The target is a DUF2141 domain-containing protein from Sphingomonas.

Target sequence: MAGERDAAAPAAQGLMRRVGLLLAALLAVAAAPPPSGPEPGTDEGRCRPGDNSPTIEVSVEGLKDRTGVLRLELYSSDPKDFLAGDKDLLAAGKTFRRVVEAPLASGPVKLCLRAPAPGTYALALIHDRDNKRSFSIWHDGVGFAGNPPVTHGKPPPDKARITIGNGQTQTVIIMNYMRGLFTFGPVGGK

Starting minibinder sequence: EDFEKENENFDPSKQSLEQLEDILRRTVGLQDMLAPDGDKNGPDYKLFLKVVKKLEEAIKKKQ

Here is the predicted structure of the unmutated complex.
């Protein structure tokens, strides 16, 4: 039994069980009371006047409506970090930043996020339409840097990247929603 | 648009087998946007399971 020495080795089965424990921990976290207080990563993500940090200005297009809040989320370029749990990333000392803002009732919608340094990042935008601090594919919207197709699930991490230099980098994110039955994509469907 | 309401009004018996298989494939493909950070005991995951079951049963009836 080749798997018995690795499987009987608690570390090897512990690694597989740590993946399963992470899934079980996600289930436990999802059952917790509604969160309150500042969201993780928002102090770090906030653009400030006079700050020399690099920033990203996101123009948001294709909003289904203007309810709830927008959550702009910055990850490292490491594929394992993409869309991982915010608290887990921060506890591991990994890059995660967030901006939370209600969309304006009308007119252009823009968000500003302060990045830690020039470099390449993954960038996601959640439209949390009832401000519940989670994502529901049935109700909410999502968009990514580079506007990759999302018809068949989350994009590969390398298709949701943005490369930034010093100063401000500008980009456009087009939102995706469940449209009718079982079609996930931009409002208007082209 | 309220997906729960549209799902309640969806009649899979009016779809062809090919249409149902395509719908199921698209629905299952979205699962990774539910699960990695989602609550498998929450209403979104439960709705996903109901939708998949409804589609699988309809496909079985047409085979």
């Amino acid at each position: 039994m080749a798997g018995e020495r690795d499987a009987a080795a608690p570390a090897a089965q512990g690694l597989m069980r740590r993946v399963g424990l992470l899934l079980a921990a996600l289930l436990a976290v999802a059952a917790a009371p509604p969160p309150s207080g500042p969201e993780p990563g928002t102090d770090e993500g906030r653009c400030r006047p006079g700050d020399n940090s690099p920033t990203i200005e996101v123009s948001v297009e294709g909003l289904k409506d203007r309810t709830g809040v927008l959550r702009l989320e910055l990850y490292s370029s490491d594929p394992k970090d993409f869309l991982a749990g915010d608290k887990d990333l921060l506890a591991a000392g990994k890059t995660f930043r967030r901006v939370v803002e209600a969309p304006l009732a009308s007119g252009p919608v823009k968000l500003c996020l302060r990045a830690p340094a020039p470099g390449t990042y993954a960038l996601a935008l959640i439209h949390d339409r009832d401000n519940k601090r989670s994502f529901s594919i049935w109700h909410d919207g999502v968009g990514f840097a580079g506007n990759p197709p999302v018809t068949h699930g989350k994009p590969p991490p390398d298709k949701a990247r943005i490369t930034i230099g010093n100063g401000q980098t500008q980009t456009v994110i087009i939102m995706n929603y469940m449209r009718g039955l079982f079609t996930f994509g931009p409002v208007g469907g082209k | 648009e309220d997906f729960e309401k549209e799902n309640e009004n969806f009649d899979p018996s009016k779809q062809s087998l090919e249409q149902l298989e395509d719908i199921l494939r698209r629905t299952v493909g979205l699962q990774d946007m539910l699960a990695p950070d989602g609550d498998k005991n929450g209403p979104d995951y439960k709705l996903f399971l109901k939708v998949v079951k409804k589609l699988e049963e309809a496909i079985k009836k047409k085979q």

All structures and effects on binding described here are computational predictions, not measurements.

## Variant 1: E6M, N41V

With E6M and N41V in the starting binder, predicted affinity rose sharply, and this variant became the parent for the next swaps. In helix 1, Glu6 had only grazed target Gly180, whereas Met6 lay against both Gly180 and Leu181, a plausible setting for a nonpolar side chain. Binder loop position 41 had no stable contact before or after. The binder also shifted, bringing its Phe3 onto target His139 and Gly180 and taking its Leu30 and Met33 off target Ile137. The gain cannot be assigned to either swap alone.

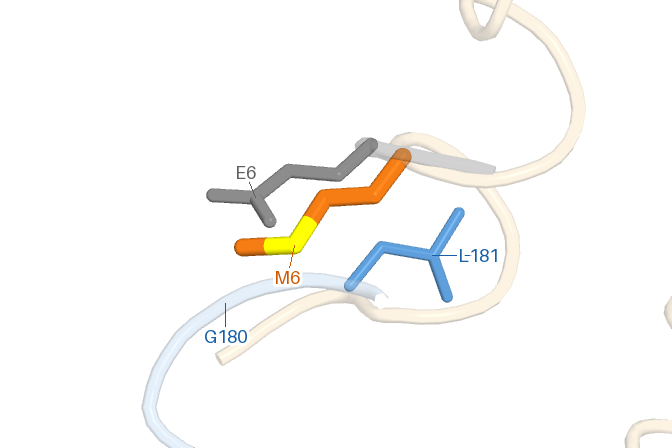
E6M, with the old side chain in gray, the new one in orange, and target Gly180 and Leu181 in blue. These views use one predicted model apiece and draw its polar contacts as dashes; the description keeps to bonds found in a majority of the models.

## Variant 2: N7M, D39N

The swaps N7M and D39N reduced predicted binding, so the parent was kept. Met7 in helix 1 skimmed target Leu181 just as Asn7 had, and loop residue Asn39 added only a faint touch of target Phe135 to the one on Ser134. Binder Leu55 lost target Phe182, but the local contacts offer little explanation.

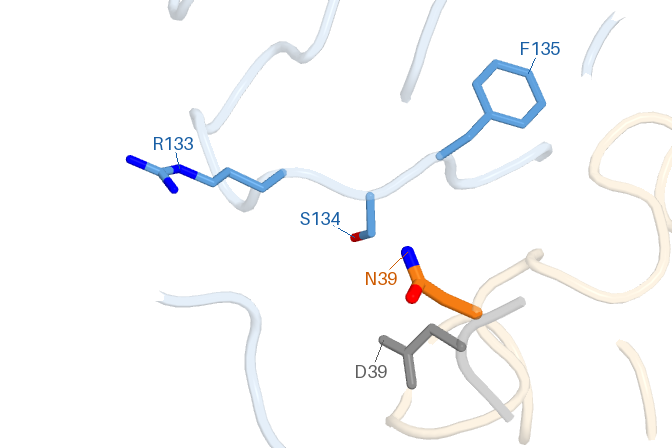
D39N beside target Arg133, Ser134 and Phe135.

## Variant 3: F10L, Q31F, D37Y

Predicted affinity was much lower with F10L, Q31F and D37Y. There were new contacts: Phe31 in helix 2 rested on target Ile137, and loop residue Tyr37 hydrogen-bonded to target Tyr75 and, backbone to backbone, to Phe135. However, binder loop residue Phe10 had spanned target Leu181 and Phe182, and leucine held only Phe182. Binder Met6 also left target Gly180. These losses may have outweighed the additions.

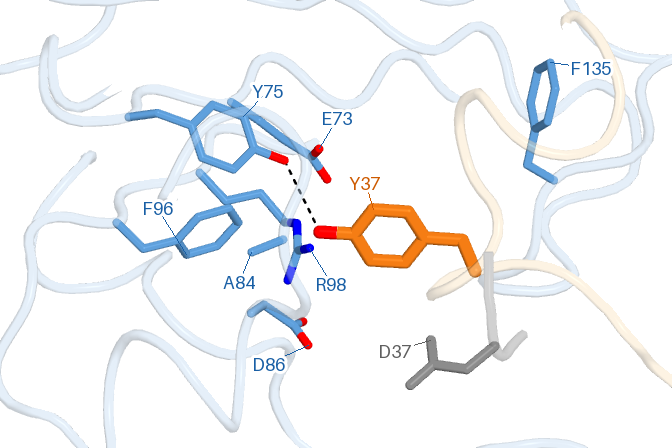
D37Y among target residues including Glu73, Tyr75, Arg98 and Phe135.

## Variant 4: G38V

On its own, G38V improved predicted binding and was carried forward. The binder's loop glycine had no lasting contact, and valine only brushed target Phe135, but neighbouring binder Asp37 gained a backbone-to-backbone hydrogen bond with that residue. Valine allows fewer backbone conformations than glycine, so it may have steadied the loop in a shape suited to this pairing.

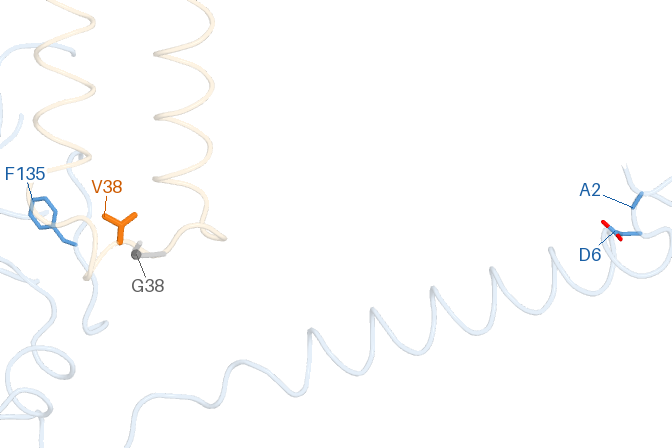
G38V with target Ala2, Asp6 and Phe135.

## Variant 5: E1L, L47F

The predicted effect of E1L with L47F was negative. At the binder's N-terminus, Glu1 had formed a salt bridge with target Lys64, which leucine traded for packing against target Arg179. In helix 3, Phe47 met target Trp138 as Leu47 had, while binder Met33 lost target Phe135. Either the missing charge pair or the bulkier ring could have been responsible, and neither swap was kept.

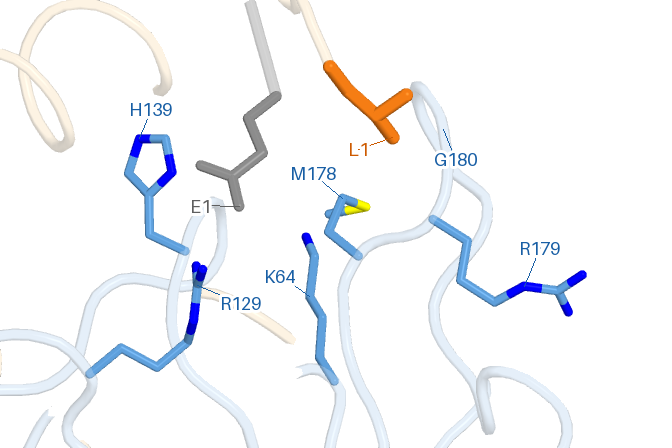
E1L with nearby target residues, including Lys64 and Arg179.

## Variant 6: F10R, D37T

Combining F10R and D37T lowered predicted affinity. Binder Thr37 kept the backbone bond to target Phe135 and removed a negative charge near target Glu73, which would ordinarily help. But binder Arg10 held only target Leu181, giving up Phe182, and binder Phe3 came away from target Trp138, His139 and Met178. A charged side chain may be a poor substitute for a ring on this greasy surface, though the swaps were not separated.

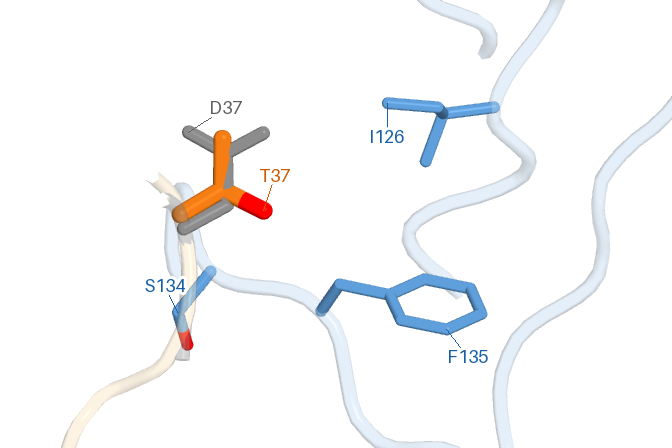
D37T next to target Ile126, Ser134 and Phe135.

## Variant 7: L30A, D39S

Together, L30A and D39S were predicted to be harmful. Leu30 in helix 2 had covered target Gly153 and Phe184, while the much shorter alanine met target Ile137 instead. Binder Ser39 lost the aspartate's light touch on target Ser134. Binder Met33 picked up target Phe184, but binder Phe3 lost target His139 and Leu181, suggesting that the packing had rearranged without making up for the missing bulk.

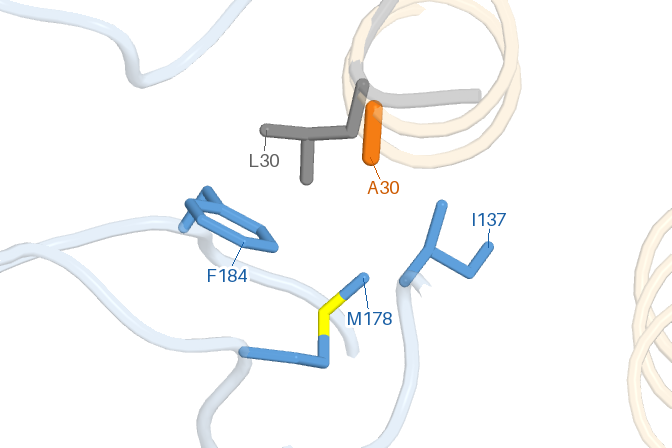
L30A with target Ile137, Met178 and Phe184.

## Variant 8: F3Q, F48W

With F3Q and F48W, predicted affinity fell steeply. Phe3 in helix 1 had nestled among target Trp138, His139, Met178, Gly180 and Leu181. Glutamine instead lay against target Met178 and Arg179 and hydrogen-bonded to the Gly180 backbone. In helix 3, Phe48 had skimmed target Ile137 and Trp138, whereas tryptophan pressed on Phe182. The whole binder moved, its Phe10 losing target Phe182 and its Asp22 losing a hydrogen bond to target His152. Removing one ring, enlarging the other, or both could have unseated it.

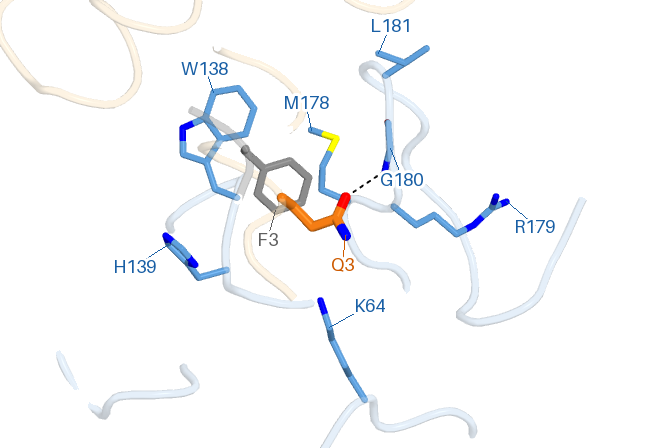
F3Q among target residues including Trp138, His139, Met178, Arg179 and Gly180.

## Variant 9: I23N

Predicted binding was essentially unchanged by I23N, and the parent stayed as it was. Asn23 in helix 2 sat against target Phe182 just as isoleucine had, and contacts elsewhere were both gained and lost. This position apparently did not need a hydrophobic side chain, despite its aromatic neighbour.

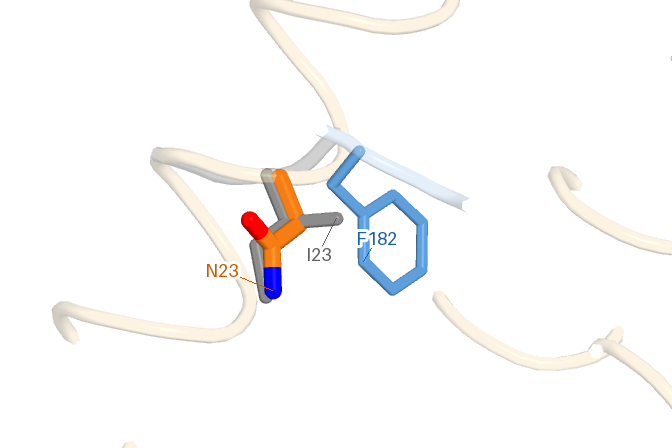
I23N against target Phe182.

## Variant 10: F10E

The single swap F10E greatly reduced predicted binding. Glutamate still touched target Leu181 and hydrogen-bonded to its backbone, but it no longer covered Phe182. The binder shifted, its Phe3 and Met6 left target Leu181, and its Glu1 lost the salt bridge to target Lys64. Leucine and arginine had also failed to span both Leu181 and Phe182, so the broad ring of binder Phe10 probably served as an anchor.

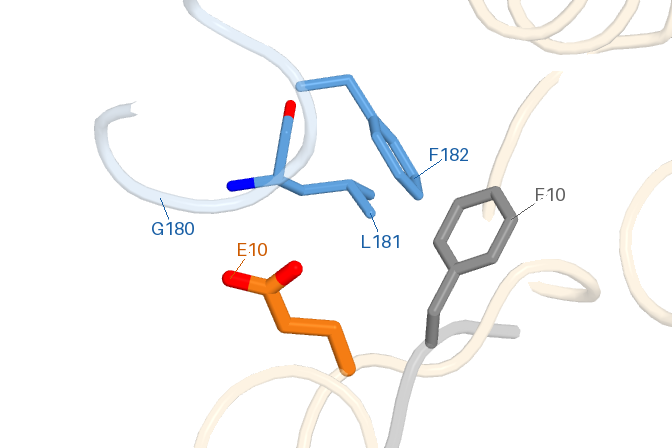
F10E beside target Gly180, Leu181 and Phe182.

## Variant 11: I23K, L34F

The pair I23K and L34F was predicted to be harmless but offered no advantage, and it was not kept. Binder Lys23 maintained the contact with target Phe182, again suggesting a tolerant position. In the loop after helix 2, Phe34 occupied the same hydrophobic patch as Leu34, formed by target Leu83, Ile126, Phe135 and Val142. That patch seemed to accept either nonpolar side chain.

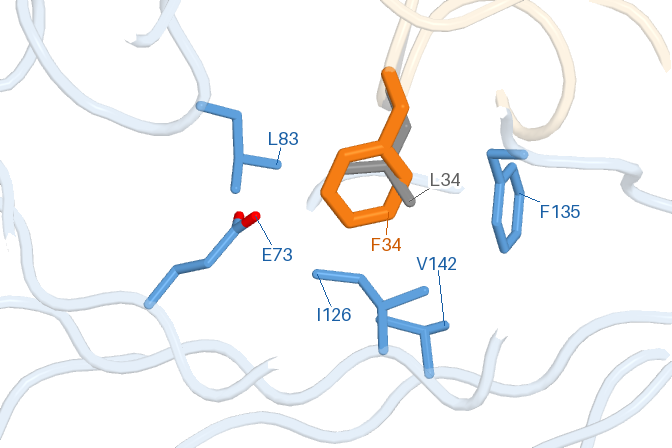
L34F with target Glu73, Leu83, Ile126, Phe135 and Val142.

## Variant 12: F10I, R26K, L47P

The swaps F10I, R26K and L47P had a strongly negative predicted effect. The binder could not be placed reliably, so there were no new contacts to interpret. In the parent, Arg26 of helix 2 had lain against target Thr151 and His152 and hydrogen-bonded to the Phe182 backbone. Binder Phe10 had covered target Leu181 and Phe182, and binder Leu47 had met target Trp138. Proline could have disrupted helix 3, but losing the ring or the guanidinium group may also have mattered.

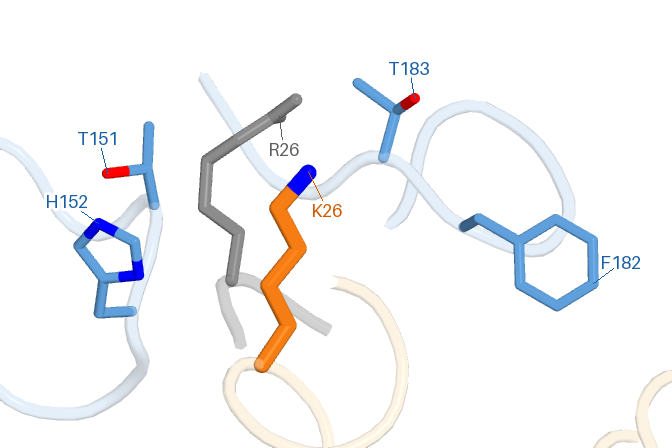
R26K with target Thr151, His152, Phe182 and Thr183.

## Variant 13: M6Y, N7K

Predicted affinity fell when M6Y and N7K were placed in helix 1. Tyr6 kept target Gly180 but exchanged methionine's packing on Leu181 for a hydrogen bond to its backbone. Binder position 7 went from grazing target Leu181 to grazing Trp138. Binder Phe3 changed some of its partners, and binder Glu1 lost its salt bridge, so the start of the helix may have settled less favorably.

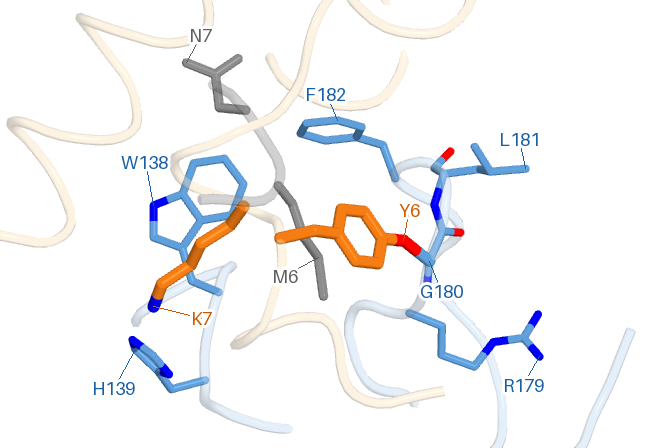
M6Y and N7K near target residues including Trp138, Gly180 and Leu181.

## Variant 14: I23N, V41N, F48Y

Predicted affinity was higher with I23N, V41N and F48Y, and this variant became the parent. Binder Asn23 stayed on target Phe182, the restored Asn41 brushed target Ala32, and Tyr48 touched target Ile137 and Trp138 as lightly as phenylalanine had. Binder Asn7 took over from Phe3 on target Leu181, and binder Arg26 traded packing on target Thr151 for Phe182. Since I23N alone had been neutral, the gain probably involved the other swaps or the combination, but the contacts do not clearly explain it.

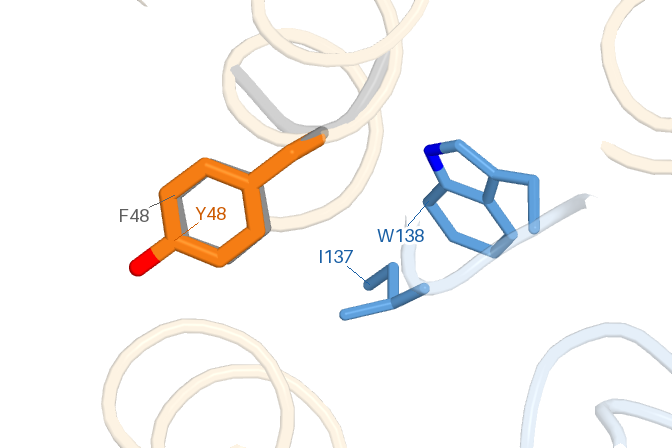
F48Y beside target Ile137 and Trp138.

## Variant 15: M6L, D37K

Introducing M6L and D37K left predicted binding about the same, so the parent was retained. Binder Leu6 covered target Gly180 and Leu181 as methionine had. Binder Lys37 kept the backbone bond to target Phe135, reached Ile126 and replaced the repulsion from Glu73 with a salt bridge. It also put a positive charge near target Arg98, while binder Met33 and Leu34 lost target Phe135 and Ile126, respectively. The gains and costs may have cancelled.

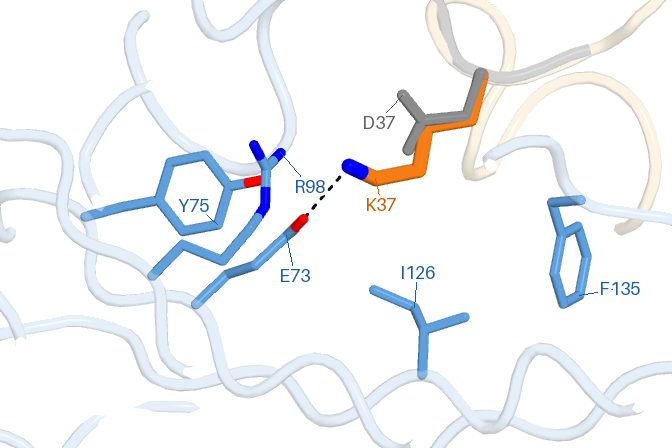
D37K among target Glu73, Tyr75, Arg98, Ile126 and Phe135.

## Variant 16: D22L, L34I, V38F

With D22L, L34I and V38F, predicted binding was severely reduced. Leu22 in helix 2 could not make the aspartate's hydrogen bond to target His152. Binder Ile34 lost the entire hydrophobic patch that leucine had occupied, and Phe38 lacked even valine's slight contact with target Phe135. Binder Arg26 also lost target His152 and its bond to the Phe182 backbone. Both helix and loop appeared to have loosened, and no single swap can be blamed.

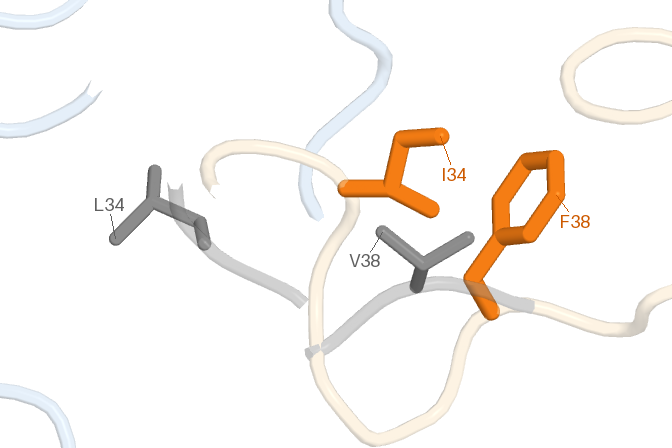
The binder swaps L34I and V38F.

## What the target wants from a binder

The best design was variant 14, with a predicted affinity far above that of the start. It carried E6M, I23N, G38V and F48Y, with position 41 back at asparagine.

Final sequence: EDFEKMNENFDPSKQSLEQLEDNLRRTVGLQDMLAPDVDKNGPDYKLYLKVVKKLEEAIKKKQ

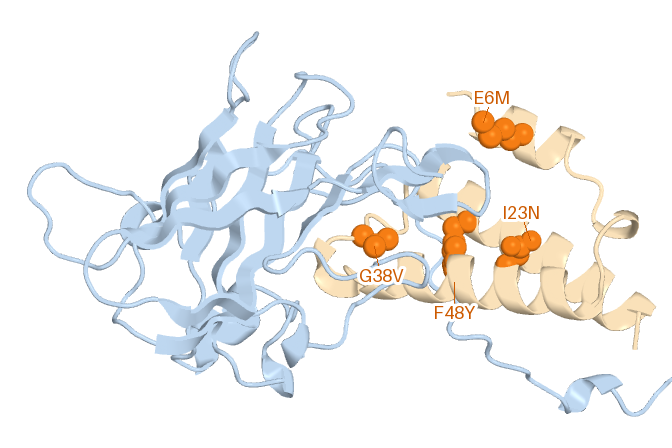
The final complex, with the target in pale blue, the binder in pale orange, and side chains that differ from the start as orange spheres.

The predictions favor nonpolar cover for target Trp138 and the stretch from Met178 to Phe184. The clearest case is phenylalanine at binder position 10, spanning target Leu181 and Phe182. Evidence from combined swaps also supports binder Phe3, methionine or leucine at 6, and leucine at 30 and 47. In the binder's loop, the predictions favor leucine or phenylalanine at 34 for the patch around target Phe135, and valine over glycine at 38.

Polar contacts in the best model ran from binder Asp22 to target His152, from binder Arg26 to the target Phe182 backbone, and from the backbone of binder residue 37 to target Phe135. Binder Asp44 bonded to target Ser136 and Trp138 but was never varied. Binder position 23 tolerated polar side chains, and 37 appeared to accept either charge.

The predictions argue against putting a charge at binder position 10. Less directly, they disfavor removing the ring at 3, shrinking 30, placing proline in helix 3, or using isoleucine at 34, phenylalanine at 38 or tryptophan at 48. New hydrogen bonds repeatedly failed to preserve predicted affinity when the existing hydrophobic packing was lost.